The binder covered a patch of helix and loop on the helix-turn-helix type 11 domain-containing protein from Ruminococcus. Much of this surface was hydrophobic, made of isoleucine, phenylalanine, leucine and proline, with charged side chains and exposed backbone around it.

Target sequence: MFNIVDFLPVGEENAITMTELAIILNCSKREARALIYEARCKGAVICSSPDSAKGGYFLPKNNDEVRRFIMFAEHRINSTKEATRSAKKFLKKGGFS

Starting antibody Fv: VH: QVQLVQSGAEVKKPGSSVKVSCKASGGIISNLLISWVRQAPGQGLEWMGWIFPLEDATNYAQKFQGRVIITADESSNTAYMELNSLKSEDTAVYYCAKRRQGEPGFSRKDINFALDIWGQGTMVTVSS VL: DIVLTQTPLSLPVSLGDQASISCRSSQSVVDKFGLSQLHWYLQKPGQSPKLLIYKASIRASGVPDRFSGSGSGTDFTLKISRVEAEDLGVYFCSQSVNVYGYTFGAGTKLELK

Backbone model:
């Protein structure tokens, strides 16, 4: 049975990009992204690195890596929520006619 | 099974360019990772670069960066290697080769980029 | 750059001998997945290289069981338990640790005494 977790390295220093994963799996980045999403939905703990030069995916080697991933992911959730603030306020004031 | 058939021998002058073709059969070129490897007479093997056409990805050995261009054409199912600014030291047999690919049931133990299918080679001779 | 050093460069044998070829790497060839990305090829005279062993110890399809590979980290060995005439040629080790590139050893010529 295929399991994307088998194709992810351990530790943030070993993170692989979506492009690297696509090459390893011999598939498109779209397909690789879908496999990561499905595995996360089934309960796999797959971390991602926000490093702009080396963004990528990895399996955590310790709790610090898990906490760091959660912190970055939650910061992104909060930033997205903040970005909608003005749009929500606009609709509450009656929006367009 | 994939097969790789290369273009014929070429004789070139220093300073010119050569473009060697590698036609795939039994597989679609865009689904292959194709490497180019050369071998000077009586010498060892030297990796030049690869192409993964599905993702428009290439990678070149530092020695050849700026002189080698690797491309693929889906309509002809053919990969190409072009080497520019030829010197006598570029006289070699040039091979294309594909990496070993995963099969149904592909797992971690199958991760490798060993070159399992090779073309027959193309002799390129650079002489004045 | 990972440099692969093969020894010996020439290995004279009689048919039926056991042969042993060494490949030493300048750095570990264990990749980020914990796999040894060290491969062996045979090139017979006038032919393209052919894959014999990949990931240190796994025989490629159709390769006889008289060929075996072993080693880990930086030290690797290819053994032929009983040399046959079709085994003569040049053996290359190669590494693909970073999935993006390859280096090759200089080769070991297996030849008759």
């Amino acid at each position: 049975m295929f399991n994307i977790v088998d194709f992810l390295p351990v530790g943030e220093e070993n993170a692989i990009t979506m492009t690297e994963l696509a090459i390893i799996l011999n598939c498109s980045k779209r397909e690789a992204r879908a496999l990561i999403y499905e595995a996360r939905c089934k309960g796999a703990v797959i971390c991602s690195s926000p490093d702009s030069a080396k963004g990528g995916y990895f399996l955590p080697k310790n709790n610090d890596e898990v906490r760091r991933f959660i912190m970055f992911a939650e910061h992104r959730i909060n930033s997205t929520k903040e970005a909608t603030r003005s749009a929500k306020k606009f609709l509450k004031k009656g929006g367009f006619s | 099974q994939v097969q790789l058939v290369q273009s014929g021998a070429e004789v070139k002058k220093p300073g010119s360019s050569v473009k060697v073709s590698c036609k795939a059969s039994g597989g679609i070129i865009s689904n292959l990772l194709i490497s180019w490897v050369r071998q000077a007479p009586g010498q060892g093997l030297e990796w030049m670069g690869w192409i993964f056409p599905l993702e428009d990805a290439t990678n070149y050995a530092q020695k050849f960066q700026g002189r080698v261009i690797i491309t693929a054409d889906e309509s002809s199912n053919t990969a190409y290697m072009e080497l520019n600014s030829l010197k006598s030291e570029d006289t070699a047999v040039y091979y294309c080769a594909k990496r070993r690919q995963g099969e149904p049931g592909f797992s971690r133990k199958d991760i490798n980029f060993a070159l399992d299918i090779w073309g027959q080679g193309t002799m390129v001779t650079v002489s004045s | 750059d990972i440099v692969l050093t093969q020894t010996p460069l020439s290995l004279p044998v009689s048919l039926g001998d056991q042969a042993s070829i060494s490949c030493r790497s300048s750095q570990s060839v264990v990749d980020k997945f914990g796999l040894s990305q060290l491969h062996w090829y045979l090139q017979k005279p006038g032919q393209s290289p052919k894959l014999l062993i990949y990931k240190a110890s796994i025989r490629a399809s159709g390769v006889p069981d008289r060929f075996s590979g072993s080693g880990s980290g930086t030290d690797f060995t290819l053994k032929i338990s009983r040399v046959e005439a079709e085994d003569l040629g040049v053996y290359f080790c190669s590494q693909s640790v970073n999935v993006y590139g390859y280096t090759f050893g200089a080769g070991t010529k297996l030849e008759l005494k």

All structures and outcomes here were computed, and none was tested at the bench. Binder residues are marked HC (heavy chain) or LC (light chain) and numbered sequentially along each chain; unmarked residues belong to the target. Each step mutated the current lead, initially the starting Fv, and was compared with it.

Step 1 combined HC F52H, HC R99W and LC F33V. HC F52 had packed against I23 and N26, HC R99 had hydrogen-bonded to N26 and the I23 backbone, and LC F33 had covered F7, L8, P9, I16 and I24. The variant greatly underperformed in silico and could not be placed reliably. Valine probably covered too little of that hydrophobic patch, and tryptophan could hardly replace arginine's hydrogen bonds.

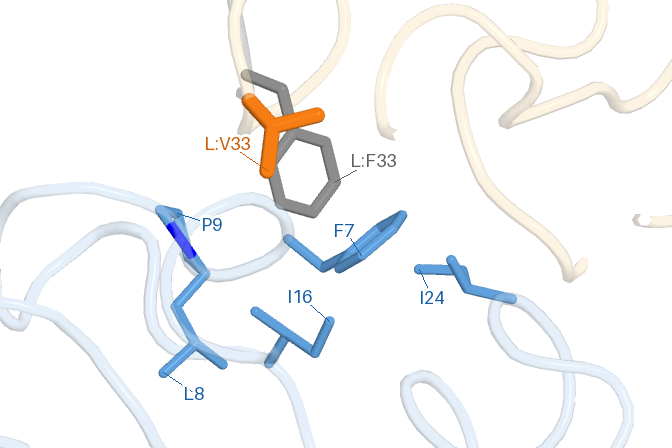
LC F33V beside target F7, L8, P9, I16 and I24, with the old side chain gray, the new one orange and target residues blue. Each close-up shows one of several predicted models, with close polar atoms joined by dashes; a bond that most other predictions lack is treated as absent in the text.

Step 2 made HC E55H and G102R with LC K32S and G101T. HC E55 had formed a salt bridge and a backbone hydrogen bond with K29, LC K32 had rested on P9, N14 and I16, and neither glycine had steady contacts. This design fell far below the current lead, leaving its binding mode uncertain. Losing the acid and the long lysine may have loosened both edges of the interface.

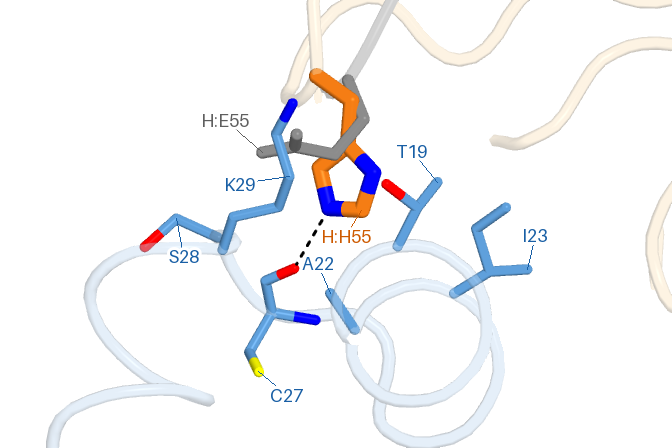
HC E55H near target C27, S28 and K29.

Step 3 tried HC E55D, HC S107T and LC V99L. HC E55 had engaged S28 and K29, HC S107 had grazed F7, and LC V99 had no lasting contact. The trio outperformed the start in silico and became the current lead. HC D55 gave up the salt bridge but kept the hydrogen bond to the K29 backbone, while HC T107 stayed peripheral. LC L99 now reached E20 and I23, and HC L33 also met I23. Fuller packing around this helix plausibly helped, though no mutation was tested alone.

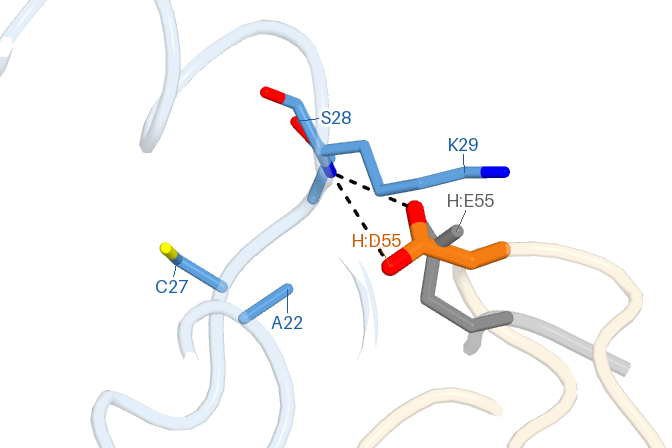
HC E55D with target A22, C27, S28 and K29.

Step 4 introduced HC W50I, R99F and I111M with LC Y100I. HC W50 had lain against I23, HC R99 had bonded to its backbone, HC I111 had touched F7 and I24, and LC Y100 had touched E20. A large drop followed, with no dependable model of the complex. All four replacements were hydrophobic, suggesting that greasiness could not substitute for shape and hydrogen bonding.

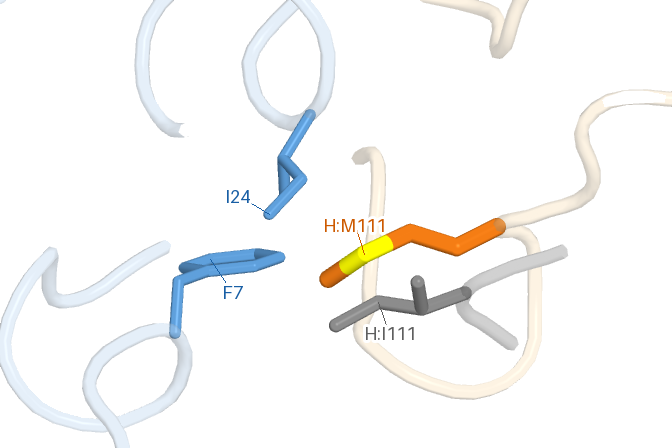
HC I111M beside target F7 and I24.

In step 5 came HC L33V and D55E with LC L99I and Y100H. HC L33 and LC L99 had shared I23, both LC residues had touched E20, and HC D55 had held S28 and K29. The design underperformed in silico. The K29 salt bridge returned, but HC V33 only brushed I23, LC I99 lost it, and LC H100 scarcely reached E20. The restored charge pair apparently did not compensate for thinner packing.

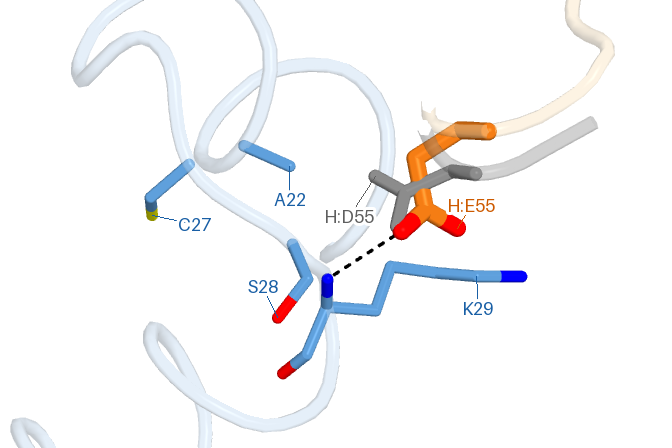
HC D55E next to target S28 and K29.

Step 6 joined HC D55S, HC I111L and LC F33R. HC D55 had bonded to the K29 backbone, HC I111 had met F7 and I24, and LC F33 had spanned the hydrophobic patch. The result underperformed by a wide margin. HC S55 bonded to the C27 backbone instead, HC L111 lost F7, and LC R33 kept only I16 and I24. Uncovering F7, L8 and P9 and bringing a charge to this oily surface were likely costs.

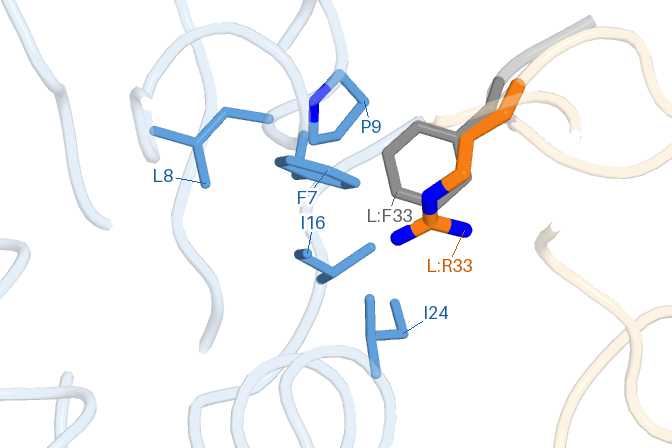
LC F33R against target F7, L8, P9, I16 and I24.

Step 7 consisted of HC F52G, HC T107A and LC Y100G. HC F52 had contacted I23 and N26, HC T107 had skimmed D6 and F7, and LC Y100 had leaned on E20. The variant underperformed the current lead. HC G52 hardly touched I23, HC A107 only grazed F7, and LC G100 had no steady partner. Removing two rings presumably left gaps along the helix.

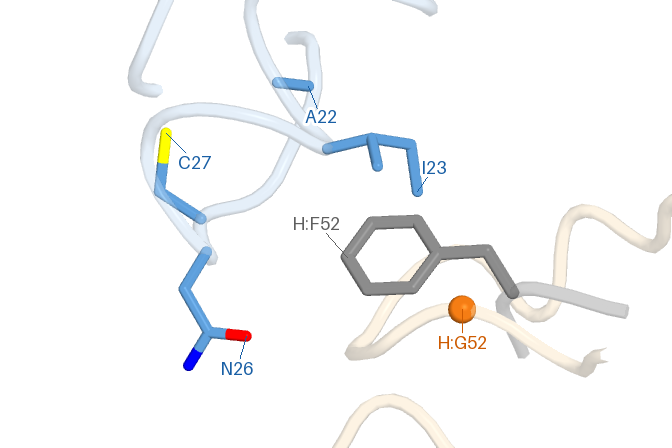
HC F52G near target A22, I23, N26 and C27.

Step 8 applied HC F106A and T107S with LC V29L and L99I. HC F106 had packed on F2 and F7, HC T107 lightly on D6 and F7, and LC L99 on E20 and I23; LC V29 had no regular contact. In silico, the design roughly matched the current lead, which was kept. HC A106 and LC I99 made only glancing contacts, while HC R99 regained a hydrogen bond to N26. Either the lost packing mattered little or gains elsewhere offset it.

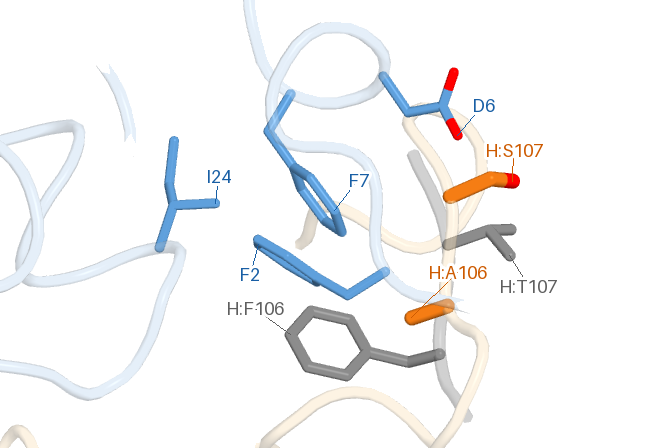
HC F106A and T107S beside target F2, D6 and F7.

For step 9, the mutations were HC F52W, D55W and F113I with LC L99I. The old residues had touched, respectively, I23 and N26, S28 and K29, I24, and E20 and I23. This combination underperformed severely, and its docking was unreliable. Two tryptophans in one short loop may have crowded the end of the target helix.

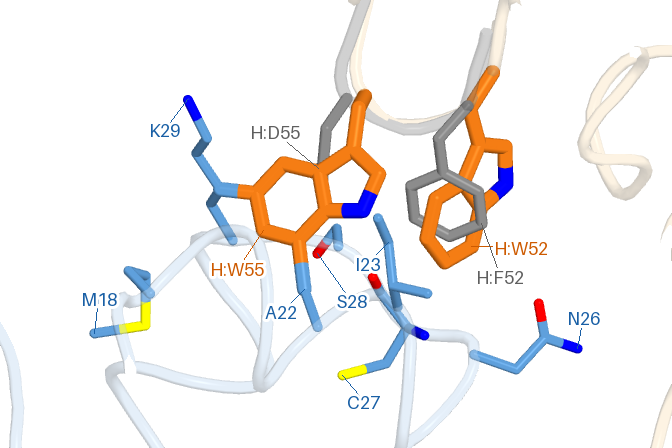
HC D55W and F52W near target I23, N26, C27, S28 and K29.

Step 10 brought HC F52L, HC R108L and LC K32R. HC F52 had sat on I23 and N26, and HC R108 had bonded to the backbone of D6 and L8. LC K32 had packed on P9, N14 and I16, bonded to the A15 backbone and paired with E20. The outcome was far poorer, with no trustworthy placement. Leucine's side chain cannot donate hydrogen bonds, and arginine may have fitted the lysine's niche badly despite keeping its charge.

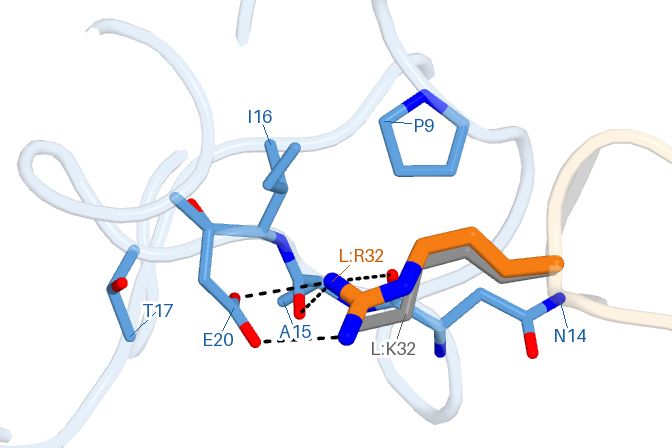
LC K32R among target P9, N14, A15, I16 and E20.

Step 11 changed three HC positions: L54R, R99Q and R108Y. HC L54 had covered C27 and S28, while the arginines had bonded to the backbone at I23 and at D6 and L8. It underperformed in silico. HC R54 gained a salt bridge with E31 and a bond to the N26 backbone, but HC Q99 lost steady contact and HC Y108 only brushed D6 and F7. The two original backbone anchors were probably worth more than the new links.

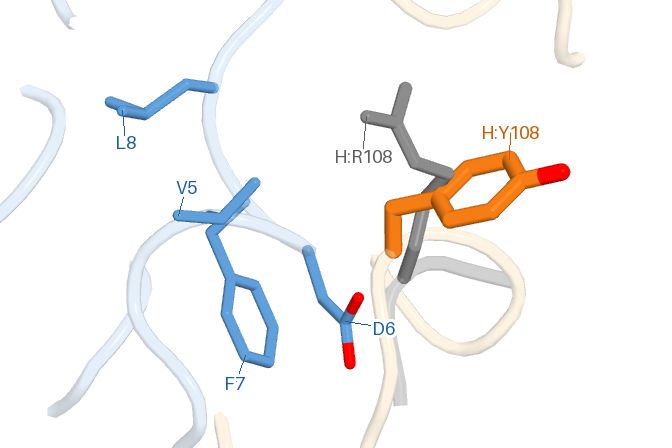
HC R108Y beside target V5, D6, F7 and L8.

Step 12 replaced aromatic residues through HC W50L, HC F113M and LC F33L. They had contacted I23, I24 and the patch around F7, respectively. The design lagged far behind the current lead. HC L50 no longer held the target, HC M113 shifted to I23, and LC L33 retained just L8 and P9. Broad rings seemed to cover this surface better than smaller aliphatic side chains.

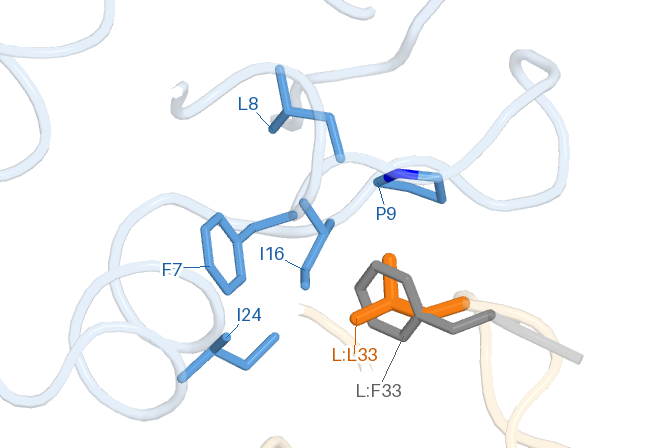
LC F33L over target F7, L8, P9, I16 and I24.

Step 13 tested HC D55Y, HC I111V and LC Y100L, whose predecessors had touched S28 and K29, F7 and I24, and E20, respectively. Underperformance was again large, and no convincing complex emerged. Tyrosine may have been too bulky beside K29 and valine too short for F7, but there were no contacts to confirm either idea.

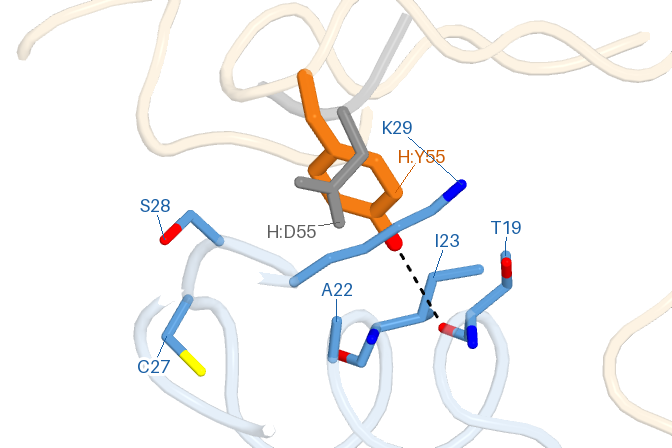
HC D55Y near target C27, S28 and K29.

Step 14 altered the LC with K32F, L99N and Y100N. All three had contacted E20, with LC K32 also bonding to the A15 backbone and LC L99 packing on I23. The variant strongly underperformed in silico. LC F32 preserved packing on P9, N14 and I16 but lost both polar links, and the asparagines barely reached the target. This suggested that the lysine supplied more than a hydrocarbon stem.

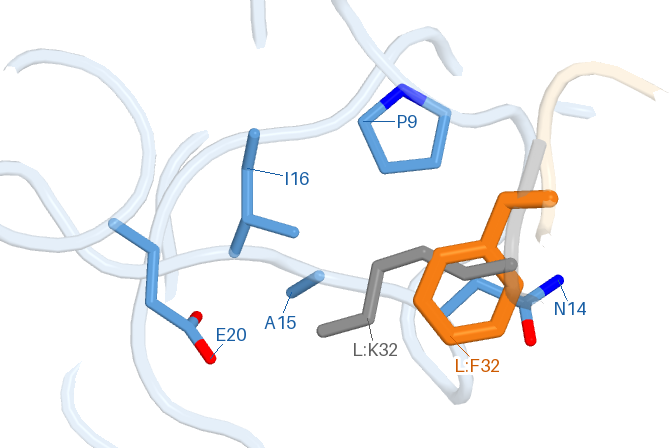
LC K32F with target P9, N14, A15, I16 and E20.

Step 15 grouped HC F52Y, L54I and G102L with LC I58T. HC F52 had packed on I23 and N26, and HC L54 on C27 and S28; the others had no steady contacts. This design outperformed the current lead in silico and replaced it. HC Y52 packed on A22, I23 and C27 and hydrogen-bonded to the backbone of A22 and C27. HC I54 kept S28, HC L102 grazed I24, and LC T58 remained uninvolved. A hydroxyl satisfying exposed backbone is an attractive explanation, although the mutations were not separated.

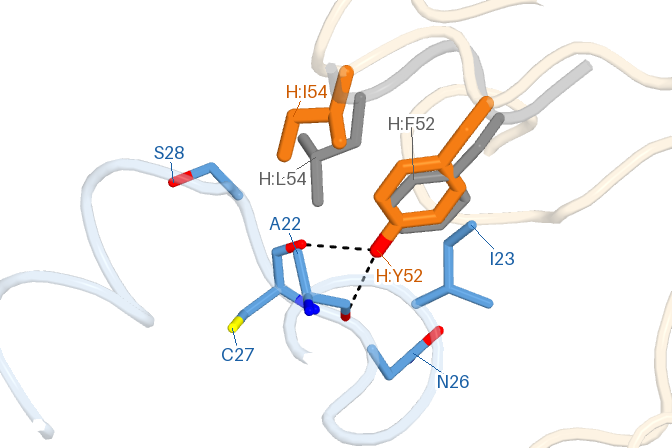
HC F52Y and L54I beside target A22, I23, N26, C27 and S28.

Step 16 made HC I54N, Q101L, E103P and F106A. HC I54 had touched S28, HC Q101 had bonded to N26, and HC F106 had covered F2, F7 and L25; HC E103 had no stable partner. Performance was about level, so the current lead stayed. HC N54 still met S28, HC L101 packed on N26 without the hydrogen bond, and HC A106 kept F2, which HC P103 brushed. These positions appeared fairly tolerant.

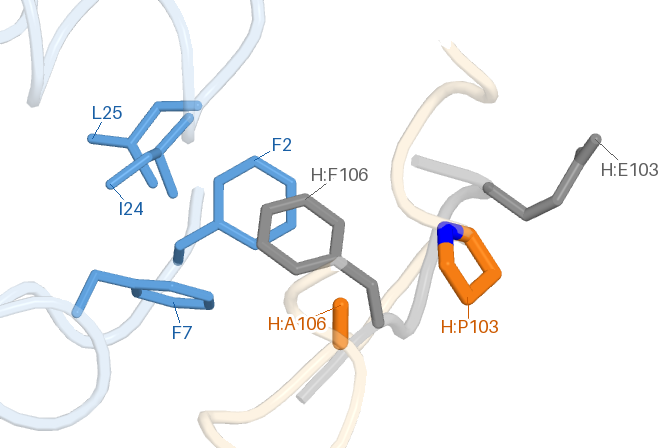
HC F106A and E103P near target F2, F7, I24 and L25.

Step 17 used HC I54S, HC I111W and LC K32M. HC I54 had rested on S28 and HC I111 on F7 and I24, while LC K32 had held E20 and the A15 backbone. The variant underperformed heavily. HC S54 made only faint contacts, HC W111 lost F7, and LC M32 packed on P9 and I16 without either polar link. A poorer hydrophobic fit and the missing amine probably both contributed.

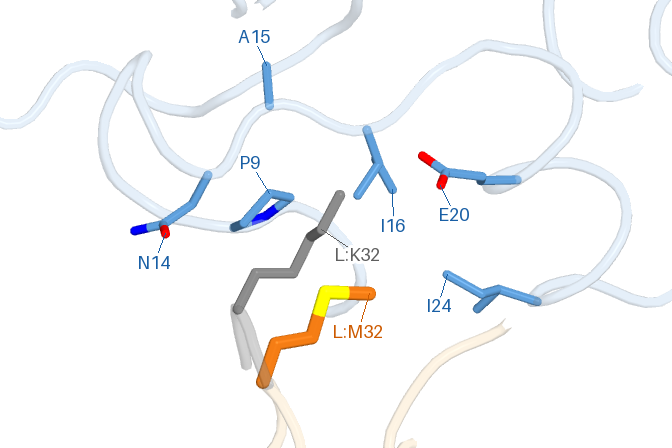
LC K32M among target P9, N14, A15, I16 and E20.

Step 18 combined HC L33Y, F106W and I111G. HC L33 had touched I23, HC F106 had met F2, F7 and L25, and HC I111 had bridged F7 and I24. In silico it fell far short, without a credible binding mode. Glycine likely left a hole, and the larger rings may have crowded their surroundings.

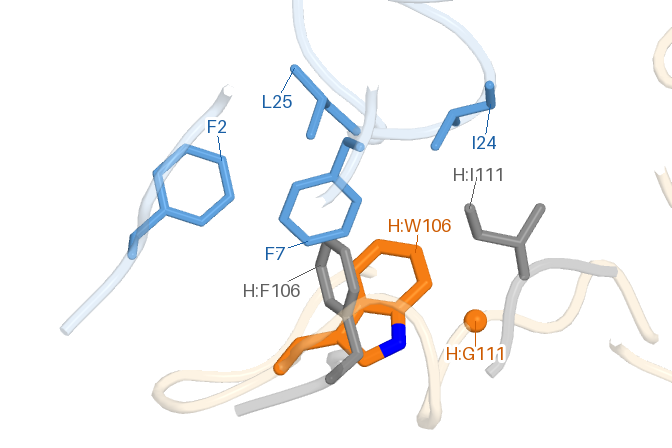
HC F106W and I111G beside target F2, F7, I24 and L25.

The best design overall came from step 15. It carried HC F52Y, L54I, E55D, G102L and S107T with LC I58T and V99L, and it far outperformed the start in silico, with moderate confidence in its predicted interface.

Final sequence: VH: QVQLVQSGAEVKKPGSSVKVSCKASGGIISNLLISWVRQAPGQGLEWMGWIYPIDDATNYAQKFQGRVIITADESSNTAYMELNSLKSEDTAVYYCAKRRQLEPGFTRKDINFALDIWGQGTMVTVSS VL: DIVLTQTPLSLPVSLGDQASISCRSSQSVVDKFGLSQLHWYLQKPGQSPKLLIYKASTRASGVPDRFSGSGSGTDFTLKISRVEAEDLGVYFCSQSVNLYGYTFGAGTKLELK

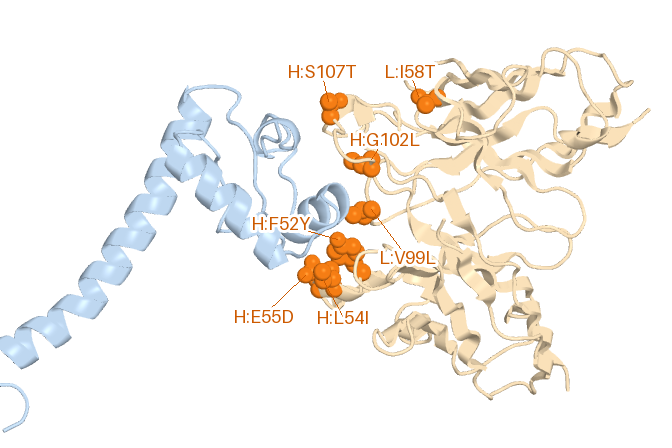
The final complex, with the target pale blue, the binder pale orange and side chains that differ from the start as orange spheres.

Because mutations always came in groups, the preferences at single positions remain inferences. The predictions favored close hydrophobic cover of I23 by HC L33, HC W50 and LC L99, and of the surface around F7 and I24 by LC F33, HC I111 and HC F113. They also favored polar groups aimed at exposed target backbone: tyrosine at HC 52, an acid at HC 55, and arginines at HC 99 and 108. LC K32 supplied packing, a backbone bond and a salt bridge to E20, which LC Y100 also touched. HC 54, 101, 106 and 107 looked more forgiving, and the K29 salt bridge seemed dispensable. The predictions argued against replacing LC K32, LC F33, HC W50 or HC I111, even with similar residues, against bulky rings at HC 55, and against trading established packing or backbone bonds for an extra charge pair.